# Designing a minibinder against a polymerase beta nucleotidyltransferase domain

The target is a polymerase beta nucleotidyltransferase domain-containing protein from the Microgenomates group.

Target sequence: MSPHLQSEVTSITRQLISKYRPVKIILFGSGARNDPHANDLDFLIIKNDVPNRSLDRMRQVRSLVQKKAAADFLIMTEFELQERISLQDPFALQITQHGQLLYG

Starting binder: SRERRIREFVERGLREFERFLRRIVSDPELRRRARRAFRRAYEEGTLELSNLIFRMSRIFRDPGLRAPVIRFLFRFFRALDQLEDELDDD

In silico complex, binder last:
């Protein structure tokens, strides 16, 4: 991952911690694999007490975070993530097993 | 109306999704299942990012196919959020 993208990961993580106060932040996708050709950042944010709709969660995060790189945010509660892991959802398992824990 | 504009956006998104799938997925049955899952979520009122990610994960077991499909979904929902925000300004 380029120094620019690593700087963005650090910046976005700090902003989320101070402004959103999540339980966990996990980087996944090509950025988590330290791919030198990665162009996008993908974040899984674990936070309880969030709106029911994913779009409303995304809107909240976007309103709080300033960024220069393309970044996508998926926000789940602890219960939602645990439920998907218990169902052996390949996406949830891949993130928890191979994602980079940034916070929590 | 708000409902009509959202419907038109979703219908365009479905056509874009099908074109995207033809570029990266050679198996026509996987393409058909994915398109159906997307449309069904809309018709059932469950067009929601995490729901579609989980449905697509069951269809695309190959991580090499799953990843670009999920990236399409992030792009689609980001655009839908922008549309809804623009409509709410009125």
């Amino acid at each position: 991952m380029s120094p620019h993208l690593q700087s963005e990961v650090t910046s976005i993580t700090r902003q989320l911690i101070s402004k959103y106060r999540p339980v966990k932040i996990i980087l996944f996708g090509s950025g988590a694999r330290n791919d030198p050709h990665a162009n996008d950042l993908d974040f899984l944010i674990i936070k309880n007490d969030v709106p029911n709709r994913s779009l409303d969660r995304m809107r909240q995060v976007r309103s709080l975070v300033q960024k220069k790189a393309a970044a996508d945010f998926l926000i789940m509660t602890e219960f939602e993530l645990q439920e998907r892991i218990s169902l052996q959802d390949p996406f949830a398992l891949q993130i928890t097993q191979h994602g980079q824990l940034l916070y929590g | 109306s708000r409902e009509r504009r959202i419907r038109e956006f979703v219908e365009r998104g479905l056509r874009e999704f099908e074109r995207f799938l033809r570029r990266i997925v050679s198996d026509p049955e996987l393409r058909r299942r994915a398109r159906r899952a997307f449309r069904r979520a809309y018709e059932e009122g469950t067009l929601e990012l995490s729901n579609l990610i989980f449905r697509m994960s069951r269809i695309f077991r190959d991580p090499g196919l799953r990843a670009p499909v999920i990236r399409f979904l992030f792009r689609f929902f980001r655009a839908l959020d922008q549309l809804e925000d623009e409509l709410d300004d009125d």

All structures and binding outcomes here are computed predictions, not measurements.

## Variant 1

Swapping binder Ile53 to Tyr and Arg71 to Lys is computed to be strongly unfavorable against the starting design, which remains our baseline. Ile53 rests against target Leu74 and Phe91, while Arg71 pairs with target Asp40 and Asp42. The variant cannot be placed reliably, so we can only infer that tyrosine crowds the hydrophobic patch or that lysine bridges the aspartates less well.

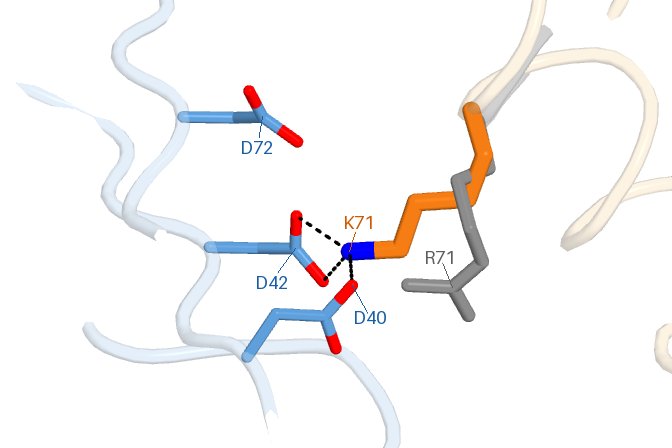
Binder Arg71 to Lys, with the old side chain gray, the new one orange, and target Asp40, Asp42 and Asp72 blue. Throughout, dashed lines are the polar contacts of just the one model drawn; the description keeps to bonds found in a majority of the models.

## Variant 2

With binder Pro63 to Tyr and Arg66 to Met, computed binding drops sharply. Tyrosine leans on target Gln94, which proline only grazed, but methionine gives up arginine's hydrogen bond to that residue and finds no steady partner. That loss may outweigh the gains, which include a hydrogen bond from binder Ser57 to target Asp89.

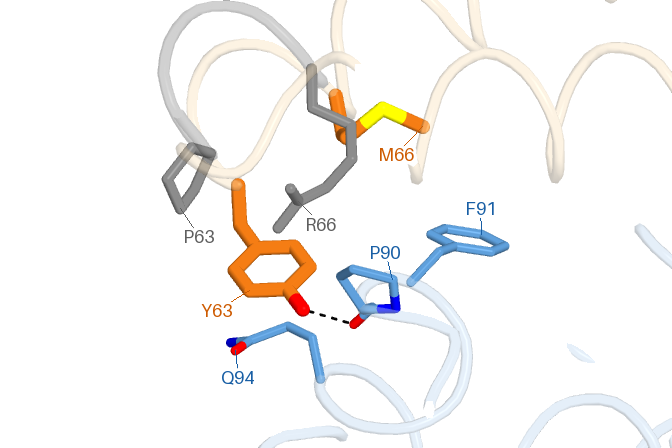
Binder Pro63 to Tyr and Arg66 to Met, beside target Pro90, Phe91 and Gln94.

## Variant 3

Binder Leu49 to Asp with Asp81 to Tyr comes out far behind in the prediction. In the baseline, Leu49 nestles against target Met58 and Leu74, and Asp81 forms a salt bridge with target Arg59. No dependable complex emerges. Burying a carboxylate among hydrophobic residues is a likely cost, though the tyrosine may contribute.

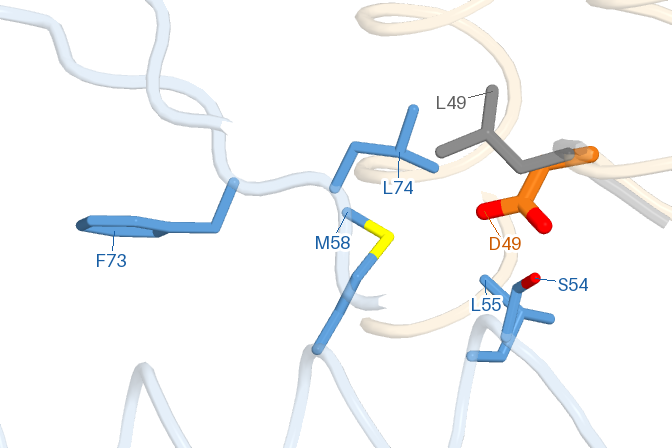
Binder Leu49 to Asp, overlaid on the baseline pose near target Ser54, Met58 and Leu74.

## Variant 4

Swapping Glu48 to Ser and Phe77 to His makes the binder much less likely to bind, by the model. Glu48 hydrogen-bonds to target Ser54, including its backbone, and Phe77 covers target Leu55. The new arrangement is uncertain, but serine may be too short for those bonds and histidine too polar for the leucine.

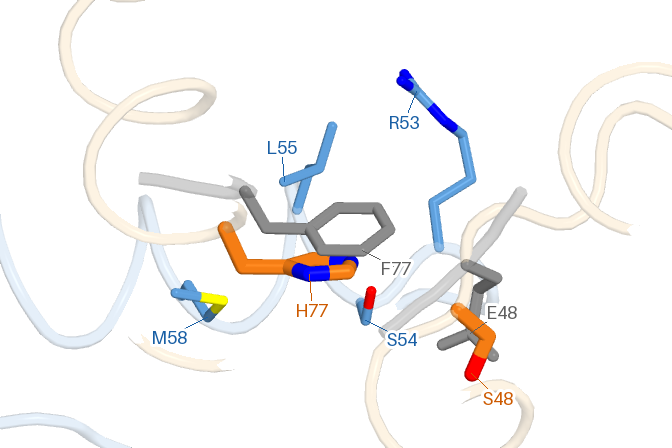
Binder Phe77 to His and Glu48 to Ser, with target Arg53, Ser54, Leu55 and Met58.

## Variant 5

Binder Arg66 to Leu plus Phe74 to Ile is computed to be unfavorable. Leucine trades the hydrogen bond to target Gln94 for contact with target Phe91. The Phe74 ring lies across target Phe28, Asp72 and Leu74; isoleucine keeps only Asp72 and adds target Met58, perhaps covering this surface less well. Despite new contacts elsewhere, binder Leu80 leaves target Leu55, and binder Glu84 loses target Arg59.

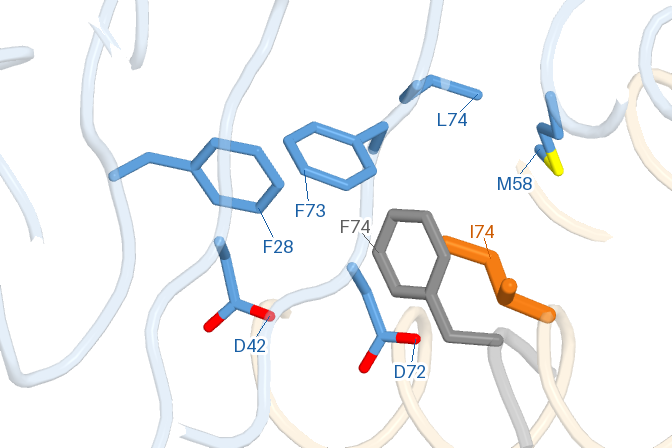
Binder Phe74 to Ile, among target Phe28, Met58, Asp72 and Leu74.

## Variant 6

Computed binding falls steeply with binder Phe77 to Asn and Arg78 to Leu. These helix 4 swaps remove a ring from target Leu55 and a salt bridge from target Asp72. Leucine also removes a positive charge near target Arg62, but any relief appears insufficient, and the model finds no convincing placement.

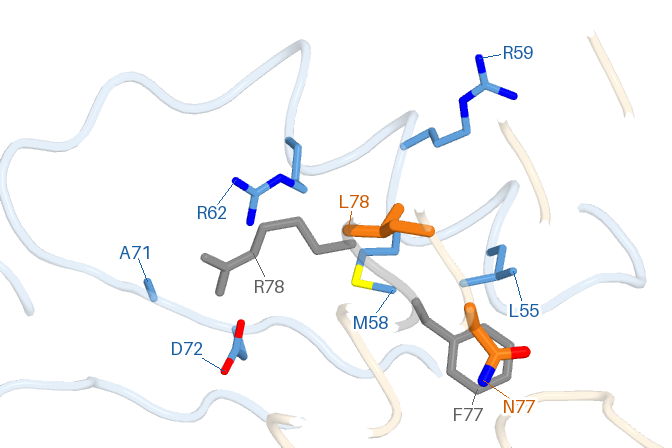
Binder Arg78 to Leu and Phe77 to Asn, near target Leu55, Arg62 and Asp72.

## Variant 7

Binder Asp81 to Ser with Asp88 to Asn comes out about level in the prediction, so the baseline stays. Serine touches target Leu55 instead of pairing with target Arg59, and Asn88 loses a marginal contact with that arginine. Binder Asp85 takes up the salt bridge, which may be why Asp81 seems dispensable.

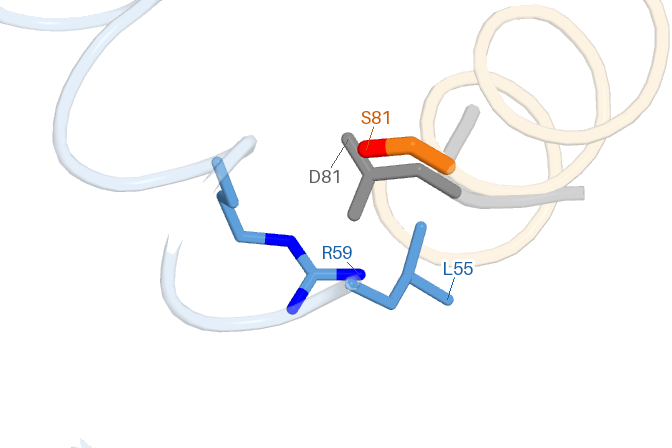
Binder Asp81 to Ser, beside target Leu55 and Arg59.

## Variant 8

The binder swaps Glu48 to Tyr and Phe54 to Thr are computed to be highly unfavorable. They remove the carboxylate that holds target Ser54 and the helix 3 ring that lies against target Arg84 and Asp89. Either loss could matter, and without a trustworthy complex we cannot say what replaces them.

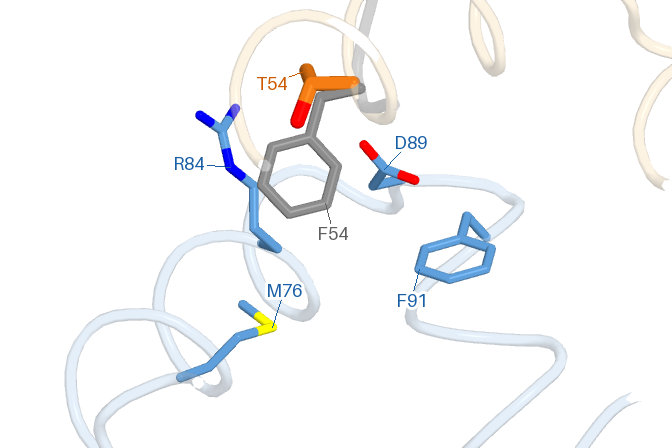
Binder Phe54 to Thr, overlaid on the baseline pose with target Met76, Arg84, Asp89 and Phe91.

## Variant 9

With Glu48 to Gln and Arg78 to Gln, the binder is less likely to bind, by the model. Gln48 merely brushes target Asn52, Arg53 and Ser54, losing glutamate's hydrogen bonds. Gln78 avoids the like charge of target Arg62 and hydrogen-bonds to target Asp72, whose salt bridge passes to binder Arg75. With that site apparently compensated, position 48 is the likelier cost.

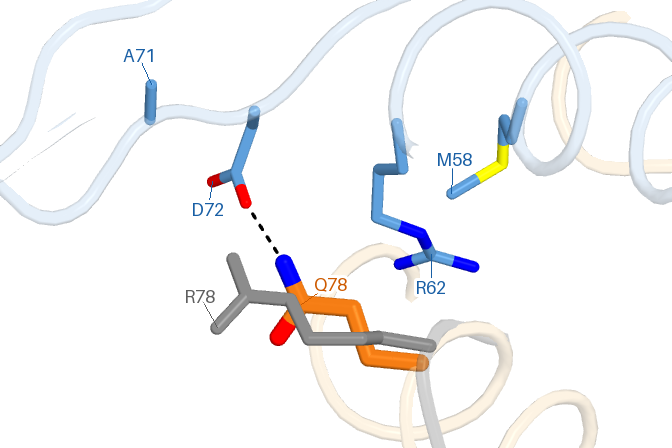
Binder Arg78 to Gln, near target Met58, Arg62 and Asp72.

## Variant 10

Binder Phe74 to Glu and Asp88 to Lys send computed binding far down. Glutamate would put a charge where the ring meets target Phe28 and Leu74, right beside the acidic target Asp72. Lysine could also repel target Arg59, although Asp88 scarcely reaches it. Both ideas rest on the baseline, since the variant's position is unresolved.

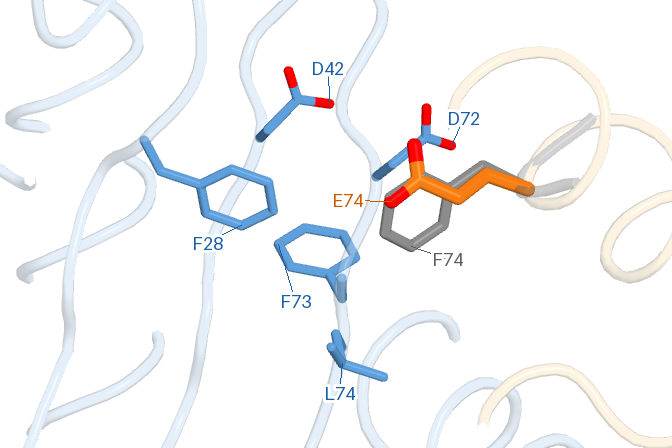
Binder Phe74 to Glu, overlaid on the baseline pose among target Phe28, Asp42, Asp72 and Leu74.

## Variant 11

The prediction puts binder Glu48 to Trp with Leu80 to Tyr far behind. Tryptophan only skims target Ser54, without glutamate's hydrogen bonds, and tyrosine fails to keep leucine's contact with target Leu55. The larger rings seem to fit poorly, and a new salt bridge from binder Asp85 to target Arg59 does not compensate.

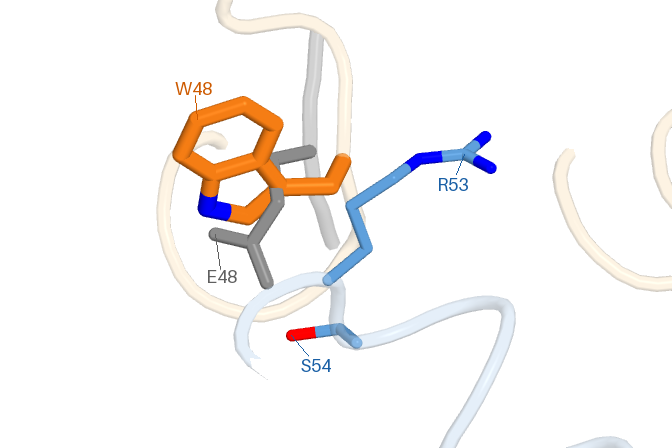
Binder Glu48 to Trp, beside target Arg53 and Ser54.

## Variant 12

Binder Arg78 to Asn with Asp81 to Leu comes out far ahead in the prediction. Asparagine holds target Asp72 through a hydrogen bond instead of a salt bridge, with no positive charge beside target Arg62. Leucine gives up charge pairing with target Arg59 to lie against Met58, Arg59 and Arg62 on the target helix. Binder Asp85 now pairs with that Arg59, and binder Phe77 reaches target Met58.

Reduced repulsion and broader nonpolar contact plausibly act together, since arginine's long stem can pack like a hydrocarbon, but neither swap is tested alone. Both enter the new baseline.

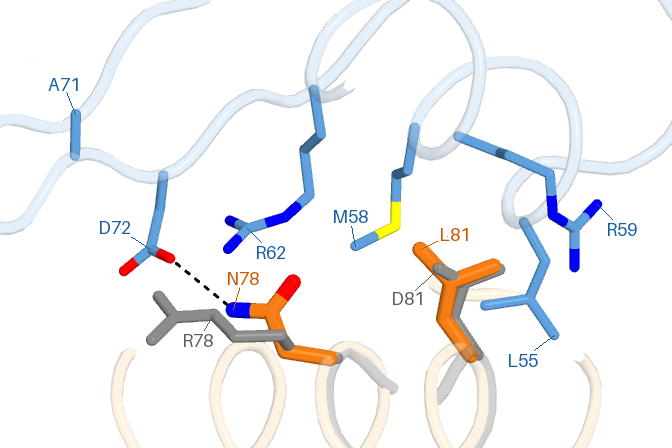
Binder Asp81 to Leu and Arg78 to Asn, with target Met58, Arg59, Arg62 and Asp72.

## Variant 13

Against this baseline, binder Ser57 to Pro with Arg71 to Lys is computed to be unfavorable. Position 57 shifts from target Phe91 to Pro90, and lysine loses arginine's salt bridge to target Asp40. Binder Ile53 and Phe77 also lose target Leu74 and Met58, respectively. Proline may distort helix 3, adding to the cost of the missing charge pair.

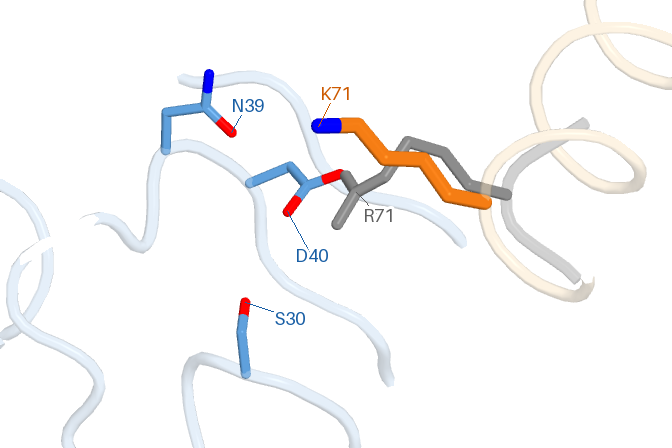
Binder Arg71 to Lys, near target Ser30, Asn39 and Asp40.

## Variant 14

Computed binding plunges with binder Phe54 to Glu and Leu81 to Asp. The baseline's Phe54 spans target Met76, Arg84, Asp89 and Phe91, where glutamate would sacrifice aromatic contact and approach another acid. Restoring Asp81 presumably undoes leucine's packing along the target helix too, though no reliable complex is available to show it.

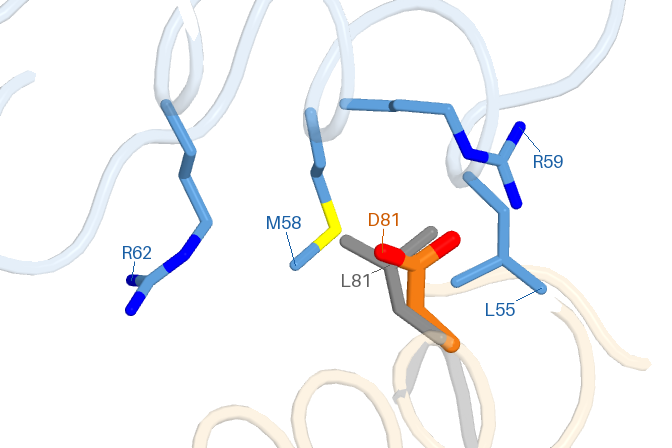
Binder Leu81 to Asp, overlaid on the baseline pose with target Leu55, Met58, Arg59 and Arg62.

## Variant 15

By the model, Glu48 to Arg and Phe74 to Lys leave the binder far less likely to bind. Arginine would replace the partner of target Ser54 with a positive charge beside target Arg53. Lysine might suit target Asp72, but probably cannot replace a ring against target Phe28, Phe73 and Leu74. Where this variant would sit is unclear.

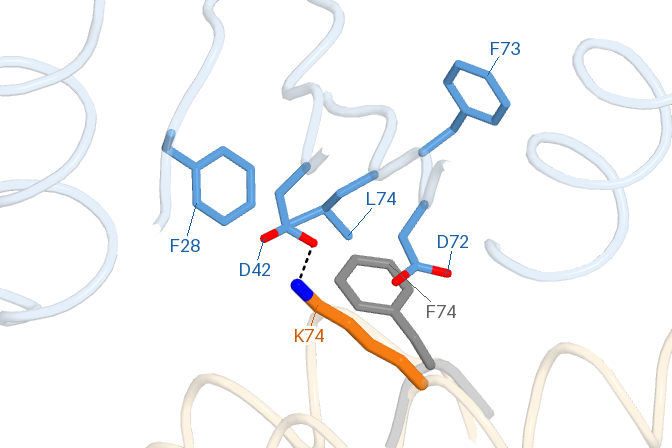
Binder Phe74 to Lys, among target Phe28, Asp72, Phe73 and Leu74.

## Variant 16

With binder Ser50 to Gln and Pro63 to Gln, computed binding goes up. Ser50 hardly meets the target, whereas the longer glutamine hydrogen-bonds to target Arg57 and Glu80. Gln63 bonds to target Gln94 where proline had no steady contact, and binder Arg58 settles against target Pro90. Either amide could explain the gain, and both are carried forward.

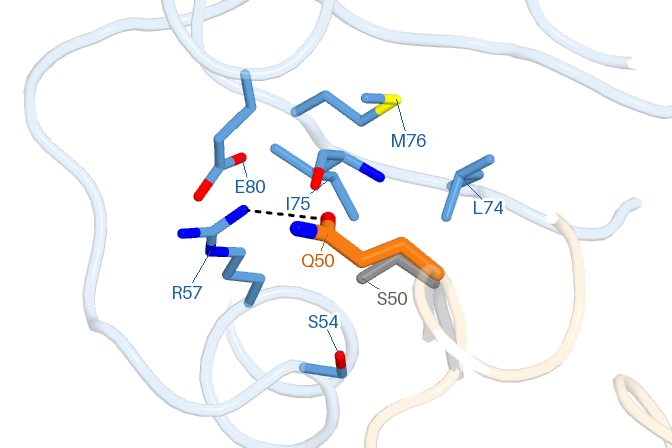
Binder Ser50 to Gln, near target Ser54, Arg57, Leu74 and Glu80.

## What the predictions favor

The best design carries Gln50, Gln63, Asn78 and Leu81. It comes out far ahead of the start in the prediction, with a confidently modelled interface.

Final binder: SRERRIREFVERGLREFERFLRRIVSDPELRRRARRAFRRAYEEGTLELQNLIFRMSRIFRDQGLRAPVIRFLFRFFNALLQLEDELDDD

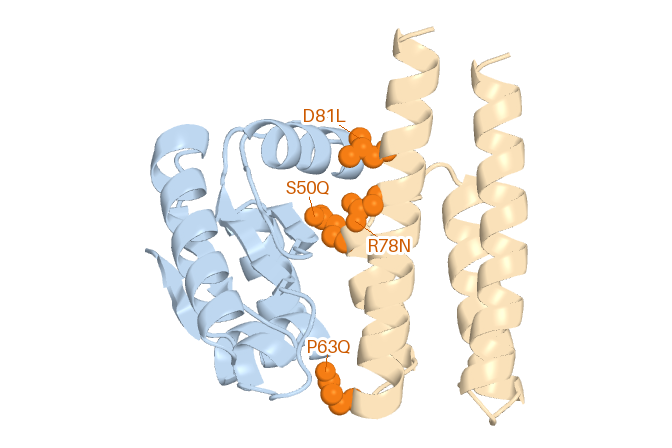
The final complex, with the target pale blue, the binder pale orange, and side chains that differ from the start as orange spheres.

The predictions favor a hydrophobic center, with binder Leu49, Ile53 and an aromatic Phe74 around target Leu74. Binder Phe54 and Ile70 meet target Phe91, while binder Phe77, Leu80 and Leu81 cover target Leu55 and Met58.

Around it, they favor matched polar groups on the binder: Glu48 for target Ser54, Arg71 for target Asp40 and Asp42, and Glu84 and Asp85 for target Arg59. Neutral amides appear to suit mixed charges, with Asn78 between target Arg62 and Asp72, and Gln50 between target Arg57 and Glu80. Binder Gln63 and Arg66 both hydrogen-bond to target Gln94.

Because the swaps come in pairs, preferences at single positions remain inferences. With that caution, the predictions argue against charges at binder positions 49, 54 and 74, polar replacements for Phe77, proline within helix 3, and giving up Glu48, Arg66 or Arg71.